# Reshaping a nanobody against a Bacillus DUF3168 protein

The starting design was a 113-residue nanobody with no confidently predicted position on its target, a DUF3168 domain-containing protein from Bacillus. Nothing was measured at the bench: every structure was modelled, and every outcome was judged from the computed interface.

Target sequence, possibly one domain of the protein: MKKLIQGVHEMLIDCVGTPLNIDVFYREADEENIKLPYLVYNSQSDSSLYKYKEDFTFTVELWGIDEHYGLLDEATDRIKKCINDNILHDCCSPLLVSSRFVSRMDVPVEDQRLRSKEVRFRVSYYE

Starting nanobody: QVQLQESGGGLVQAGGSLRLSCAASGNISSFIAVGWYRQAPGKEREFVAAIFRTGMTDYADSVKGRFTISRDNAKNTVYLQMNSLKPEDTAVYYCASGGGRYWGQGTQVTVSS

Co-folded model of the target and the binder:
């Protein structure tokens, strides 16, 4: 689990954070002087009926304002590309990891100055 | 601990070519990606190109078709081949890896008209 989170964090920084200058946070954003745009993500372990399989769903929240709308779309496209290119494959060596893109959506936000997008992907491995 | 060292910068005429190198003291293939960034005087640092350990590459629109990023794992080095250089390519070029944890000191590229 810890190796997986570290690998996902590095992937999100290398695919999105550094190229697009978007701050990346695990679980919660830094409440002090949060700058837009930013990315926050969380993980959830999914129940598996298969004895040797572990499944995790990652939910990524992208936040910005109107001027960031195209940038947030690009961030989503980059996450999809990195996941589909199997960037995480050997992050947890000797265990091999598979990943797939699940969904993307625009998220309604009460503050109309804000824009939010959600991306989900799944990561699996067999023990 | 990884240290990154850029080299290959210099002065070149517009339309010319340079090849930058980013040598790592640690195992560069262990990083998900290695990227090149640049900063011109008075401007924000901007993304140039990245190469991922799967071989996937990415380029800023302003350099696409002119610059090529590549990696030699045996030499633990990432290269940036810069062709058809323009005065607006003038900047300090940095390589970075490890999810932004490691940055080189930079190498100056100056393109004269």

Each round altered the parent, meaning the best design so far, and was compared with it. All changes were in the nanobody, mostly near its binding loops, CDR1 to CDR3. Residues are numbered sequentially along each chain, without an antibody numbering scheme.

## Round 1: T54S and D58R

In CDR2, T54S removed a methyl group and D58R reversed a charge. Neither old residue had a known partner, since the parent had no settled pose. The pair was expected to hurt. The variant also lacked a reliable pose, leaving no contacts to explain why.

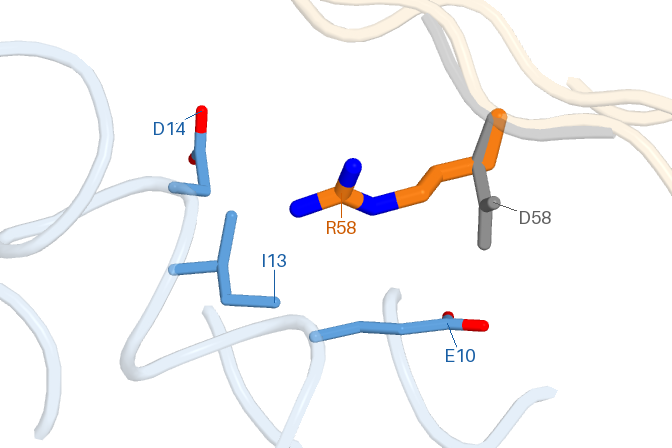
D58R near target E10, I13 and D14, with the old binder laid onto the new pose, the old side chain gray, the new one orange and target residues blue. These views use one predicted model apiece and draw its polar contacts as dashes; the description keeps to bonds found in a majority of the models.

## Round 2: G98R

G98R put a long, positive side chain on a CDR3 glycine with no established contact. This was expected to hurt, and the placement stayed uncertain. Glycine allows backbone shapes that arginine disfavors, but that explanation was only a guess.

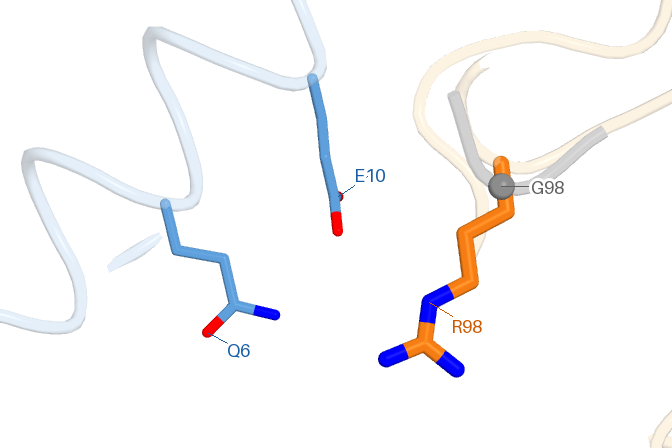
G98R with target Q6 and E10.

## Round 3: F31H and A33K

F31H and A33K replaced hydrophobic CDR1 residues, neither with a defined partner, with histidine and a charged lysine. Together they were expected to hurt. No dependable interface emerged, so the cause remained unknown.

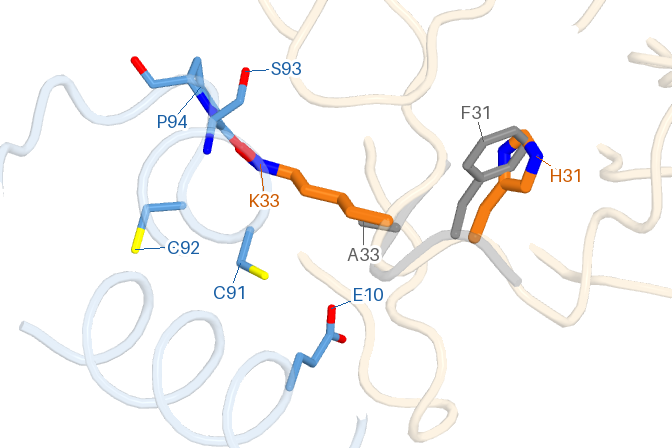
F31H and A33K near target E10 and C91 to P94, with the old binder laid onto the new pose.

## Round 4: I32V and D58P

I32V shortened a CDR1 side chain, while D58P put a rigid proline in CDR2. Neither original residue had an assignable contact. The prediction was that these changes would hurt, and the nanobody again found no clear position.

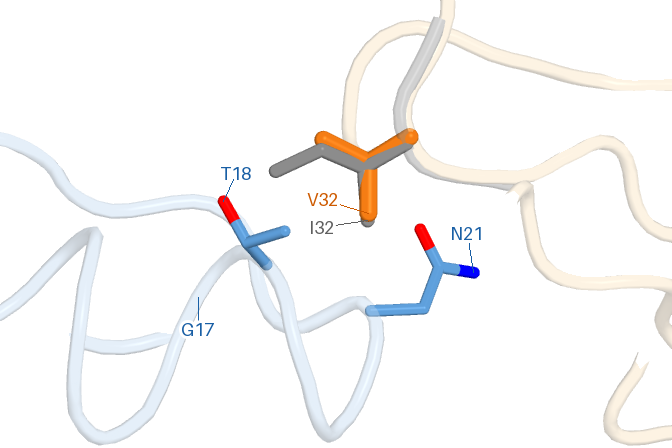
I32V near target G17, T18 and N21, with the old binder laid onto the new pose.

## Round 5: I32T and R53T

I32T made a CDR1 position smaller and polar, and R53T removed a positive charge from CDR2. What the old residues touched was unknown. This combination was expected to hurt, for reasons its uncertain pose could not reveal.

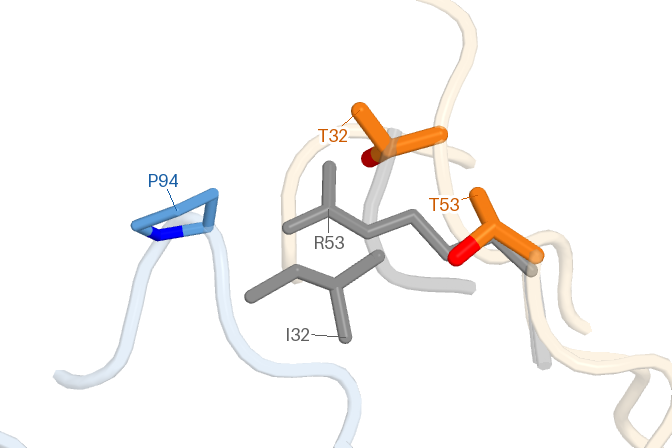
I32T and R53T near target P94, with the old binder laid onto the new pose.

## Round 6: R53Y and G98D

R53Y introduced an aromatic ring in CDR2 and G98D an acid in CDR3, at positions still without known partners. The changes were expected to hurt. They made the nanobody more negative, but no reliable contacts linked that to the result.

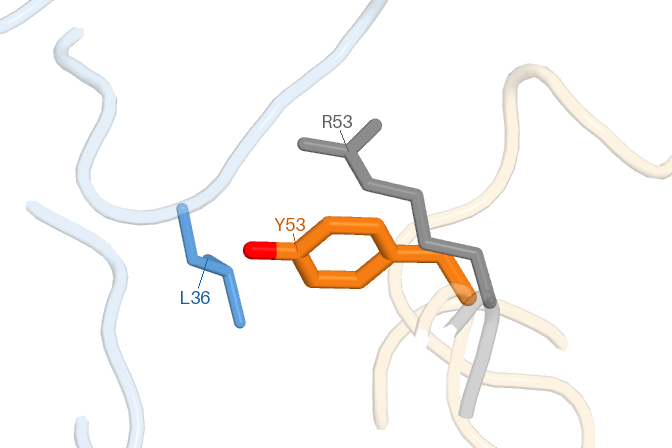
R53Y near target L36, with the old binder laid onto the new pose.

## Round 7: R53F and D58F

R53F and D58F exchanged charged CDR2 residues, neither firmly placed against the target, for phenylalanines. These too were expected to hurt. The added hydrophobic surface produced no convincing pose, and the starting design remained the parent.

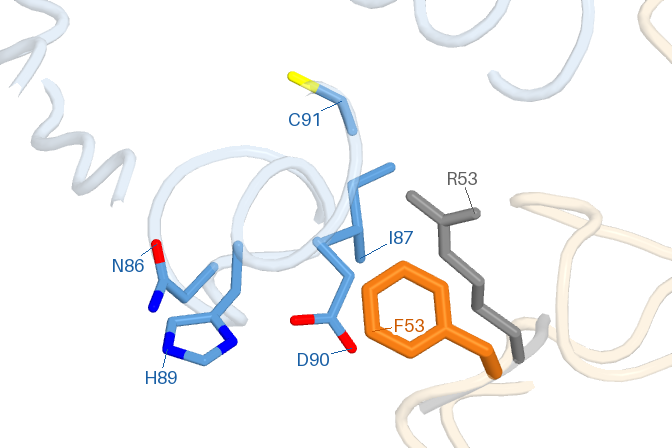
R53F with target N86, I87, H89, D90 and C91.

## Round 8: T57E and G99S

T57E added an acid to CDR2, and G99S gave CDR3 a small hydroxyl side chain. Neither old residue had a defined contact. The pair was expected to help greatly, and both changes were carried forward.

The nanobody now settled against a helical face of the target. Its S99 packed against target I13 and hydrogen-bonded to D14, while its E57 only grazed target K81. Serine's contacts suggested the larger role, although the changes were not separated.

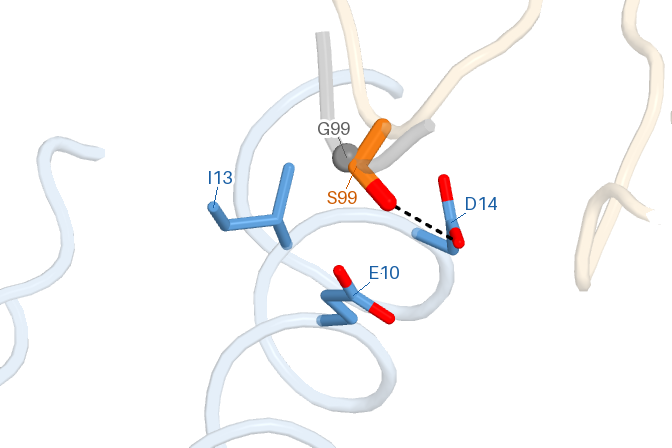
G99S with target E10, I13 and D14.

## Round 9: F52Y and S99G

F52Y added a hydroxyl to a CDR2 ring that lay against target D14, C15, C82 and I87. S99G removed the CDR3 side chain that had met target I13 and D14. The changes were expected to hurt and were dropped.

Y52 kept its packing except against D14, and G99 reached D14 only through a backbone hydrogen bond. Nanobody M56 gained contact with target C82. The thinner contact around D14 may have been the cost, but either change could have been responsible.

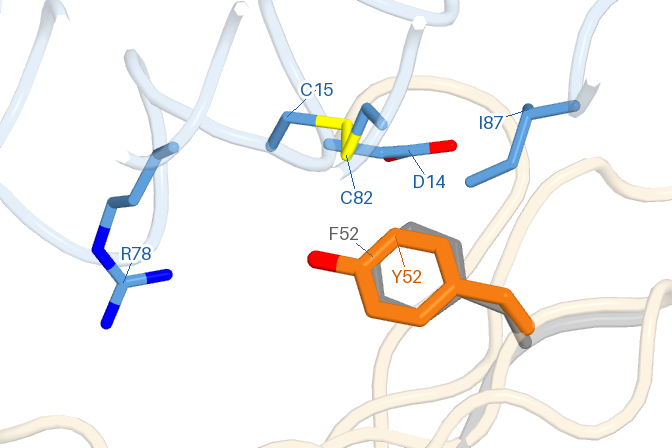
F52Y with target D14, C15, R78, C82 and I87.

## Round 10: A33S

A33S added a hydroxyl to a CDR1 alanine that rested against target D14. On its own, it was expected to help substantially, and the variant became the parent.

S33 hydrogen-bonded to D14 through both backbone and side chain. Serine probably suited the site because it could donate a hydrogen bond to the acid while taking little more room than alanine. In CDR3, the backbone of G98 gained a hydrogen bond to target T18, while S99 lost its contacts with I13 and D14.

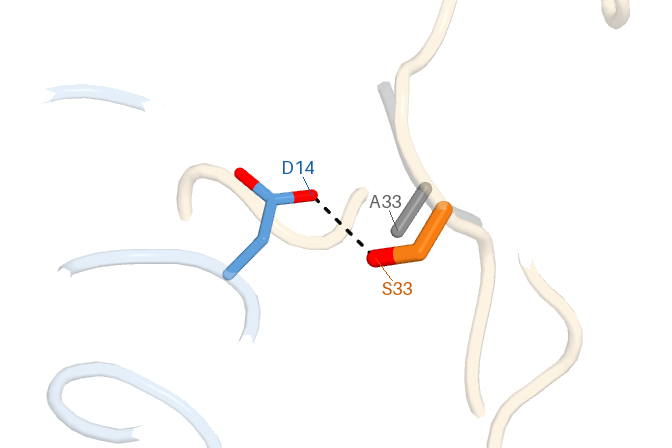
A33S with target D14.

## Round 11: E57T and G100R

E57T restored threonine in CDR2, where the backbone of E57 now hydrogen-bonded to target K81. G100R enlarged a CDR3 glycine that just brushed target T18. The pair was expected to hurt severely, and the pose became unreliable. Arginine may have crowded the surface near T18, though this round could not apportion the loss.

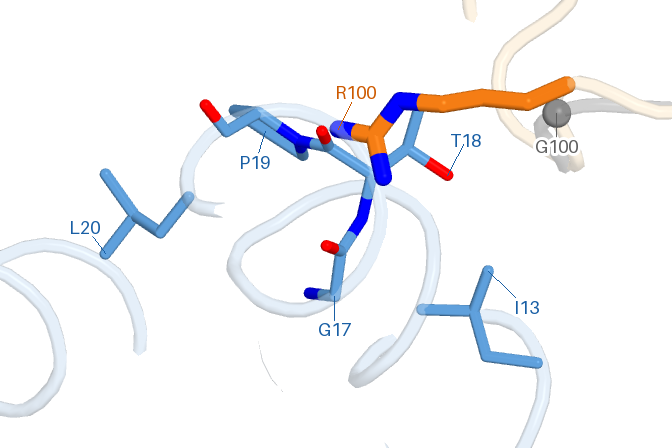
G100R near target I13 and G17 to L20, with the variant laid onto the earlier design's pose.

## Round 12: E57K

E57K reversed the charge at the CDR2 position whose backbone bonded to target K81. It was expected to make little difference, and the parent was kept. K57 made the same backbone hydrogen bond, suggesting that attraction between the glutamate and the target lysine had mattered little.

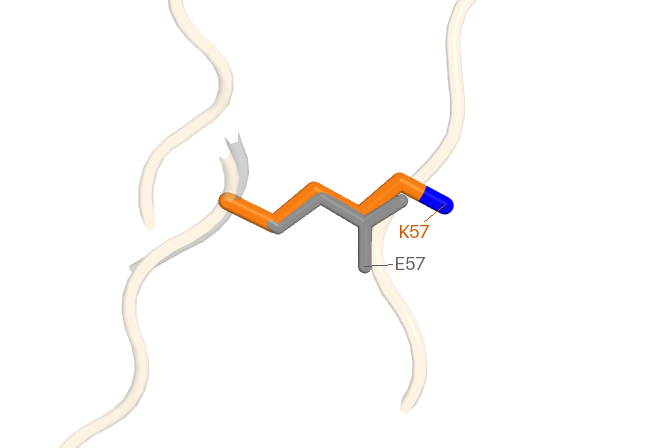
E57K, with no target residue close enough to be drawn.

## Round 13: F52R and G98N

F52R put a charge in place of the CDR2 ring lying on target D14, C15, C82 and I87. G98N altered the CDR3 glycine whose backbone bonded to target T18. Together they were expected to hurt badly, and no dependable pose survived. Arginine probably fitted the largely hydrophobic patch poorly, but asparagine could also have disturbed CDR3.

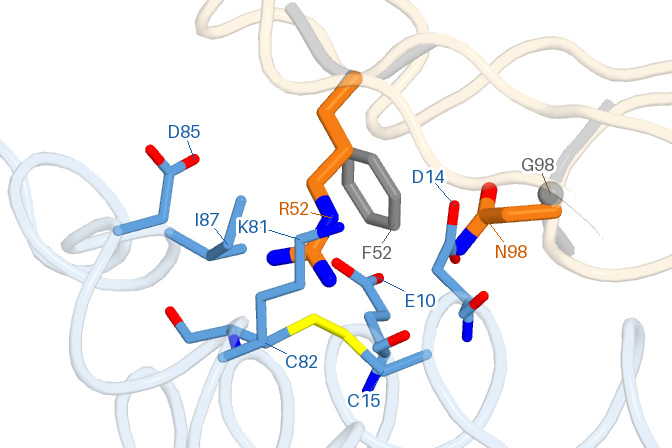
F52R and G98N near target D14, C15, C82 and I87, with the variant laid onto the earlier design's pose.

## Round 14: E57I

E57I placed a branched hydrophobic residue at the position with the backbone bond to target K81. The expected effect was neutral, so glutamate stayed. The bond persisted, and nanobody M56 gained packing against target C82.

With acidic, basic and hydrophobic residues faring alike, position 57 seemed to act through its backbone. That pointed toward G99S in round 8 and G100R in round 11, although threonine was never tested alone here.

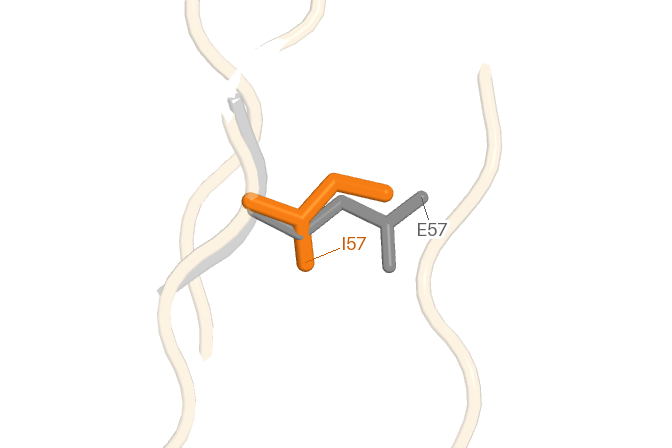
E57I, with no target residue close enough to be drawn.

## Round 15: S33H and T54V

S33H replaced the CDR1 serine bonded to target D14 with a ring. T54V removed the hydroxyl from a CDR2 threonine that hydrogen-bonded to target D85 and packed against D85 and I87. A large loss was predicted: the pair was expected to hurt, and the placement became uncertain. Histidine may have been too bulky, while valine could not form a side-chain hydrogen bond. Their effects were not separated.

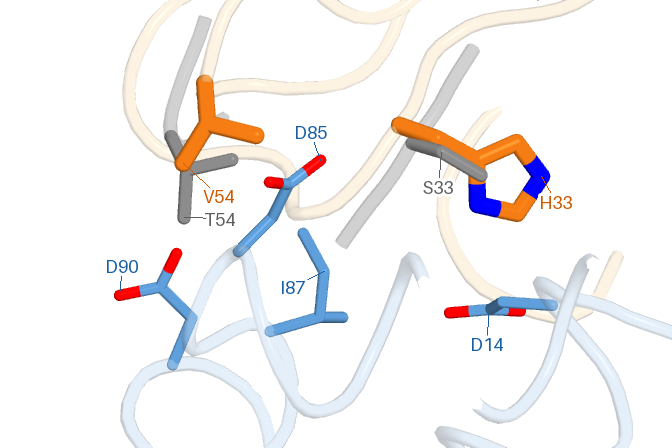
S33H and T54V with target D14, D85, I87 and D90.

## Round 16: F52A

F52A cut the CDR2 ring that contacted target D14, C15, C82 and I87 back to a methyl group. This single change was expected to hurt greatly, and the nanobody no longer had a clear pose. The ring probably anchored the interface by covering a patch that alanine could not span.

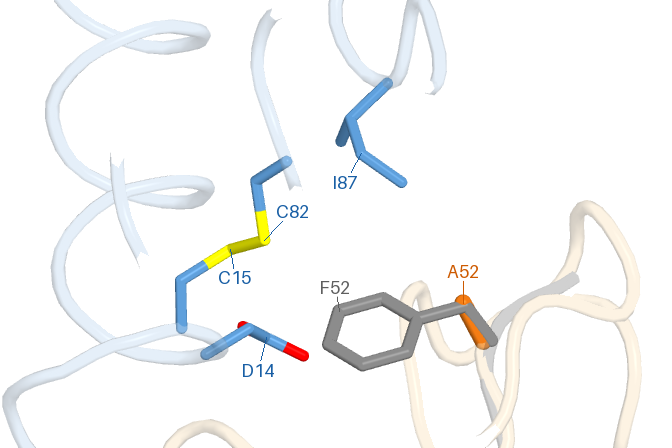
F52A near target D14, C15, C82 and I87, with the variant laid onto the earlier design's pose.

## Round 17: I32L and S97G

I32L reshaped a CDR1 side chain that packed against target E10 and D14. S97G removed a CDR3 side chain in marginal contact with target T18. The pair was expected to help, and both changes entered the parent.

L32 kept the old contacts and also reached target M11 and I87, while G97 had no consistent partner. Nanobody S99 regained its contacts with I13 and D14, and framework W103 packed against T18. The hydrogen bonds from T54 to target D85 and from G98 to T18 disappeared. Leucine's different branching may have improved the hydrophobic fit, or glycine may have let CDR3 resettle.

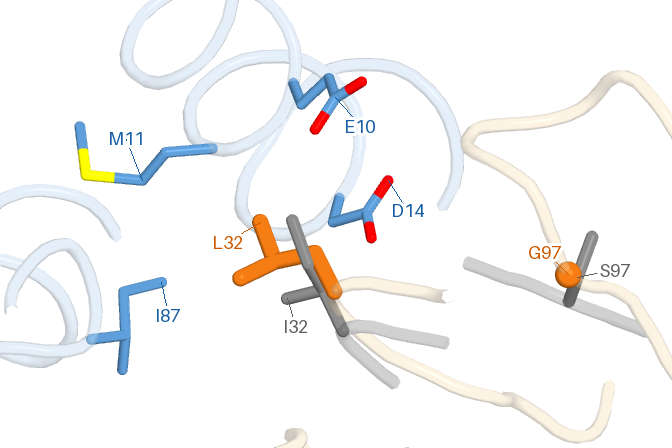
I32L and S97G with target E10, M11, D14 and I87.

## Round 18: F52S

F52S put a small polar residue in place of the ring, which now lay against target D14, C15 and I87. It was expected to hurt severely, and the pose was again lost. A hydroxyl had suited position 33, but here it apparently could not replace broad hydrophobic packing.

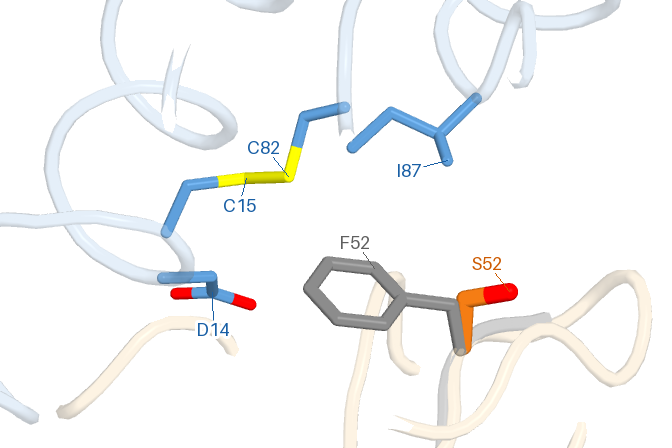
F52S near target D14, C15, C82 and I87, with the variant laid onto the earlier design's pose.

## Round 19: S33Q and D58W

S33Q lengthened the CDR1 residue that packed against and hydrogen-bonded to target D14. D58W replaced a CDR2 aspartate that formed a salt bridge with target R78. These changes were expected to hurt heavily and were not kept.

Q33 still touched D14, but now bonded to that residue's backbone. W58 packed against target C15, R78, K81 and C82 without the salt bridge, and nanobody F52 lost contact with D14. The extra packing apparently did not make up for the lost polar interactions, though neither change was tested alone.

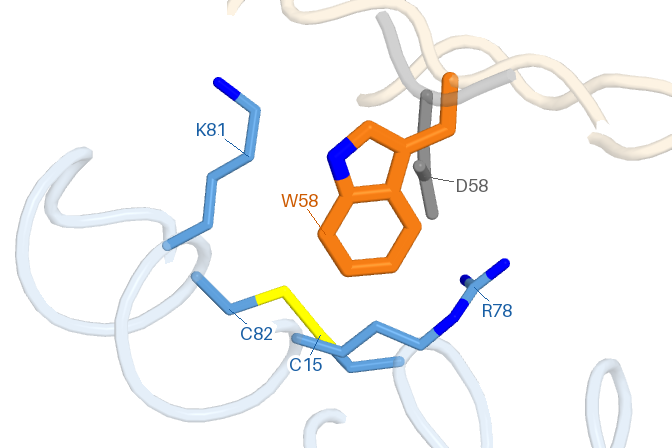
D58W with target C15, R78, K81 and C82.

## The resulting design and what the target favored

The best design came from round 17 and carried I32L, A33S, T57E, S97G and G99S. It had a confidently modelled interface and was predicted to be far better than the start.

Final nanobody: QVQLQESGGGLVQAGGSLRLSCAASGNISSFLSVGWYRQAPGKEREFVAAIFRTGMEDYADSVKGRFTISRDNAKNTVYLQMNSLKPEDTAVYYCAGGSGRYWGQGTQVTVSS

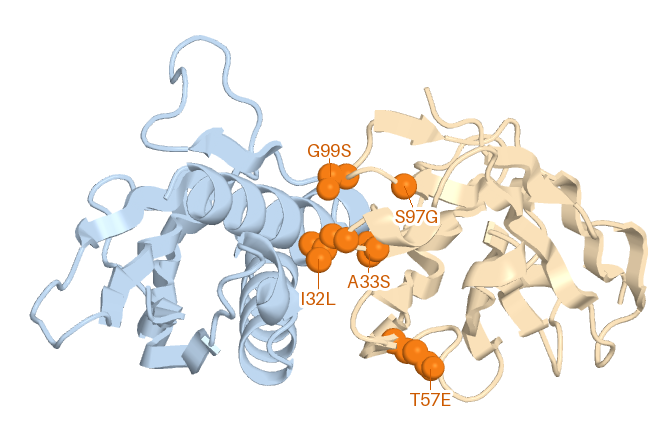
The whole final complex, with the target pale blue, the nanobody pale orange and the side chains that differ from the start as orange spheres.

The predictions favored small hydrogen-bond donors around target D14, supplied by serines at nanobody positions 33 and 99, with the stronger evidence at 33. They also favored phenylalanine at 52, covering target D14, C15 and I87. Leucine at 32, adopted together with glycine at 97, extended the packing to M11.

Around this core, nanobody T54 met target I87, and M56 lay against K81, C82, D85 and I87. Framework residues Y37, F47 and W103 together covered target T18 and P19. Salt bridges from nanobody R53 to target D90 and from D58 to R78 suggested keeping a base and an acid at those positions, though neither was tested alone. Position 57 tolerated very different side chains.

The predictions argued most clearly against shrinking F52. With less certainty, because the changes came in pairs, they also disfavored arginine at 52 or 100, larger residues at 33, and trading the acid at 58 for hydrophobic bulk.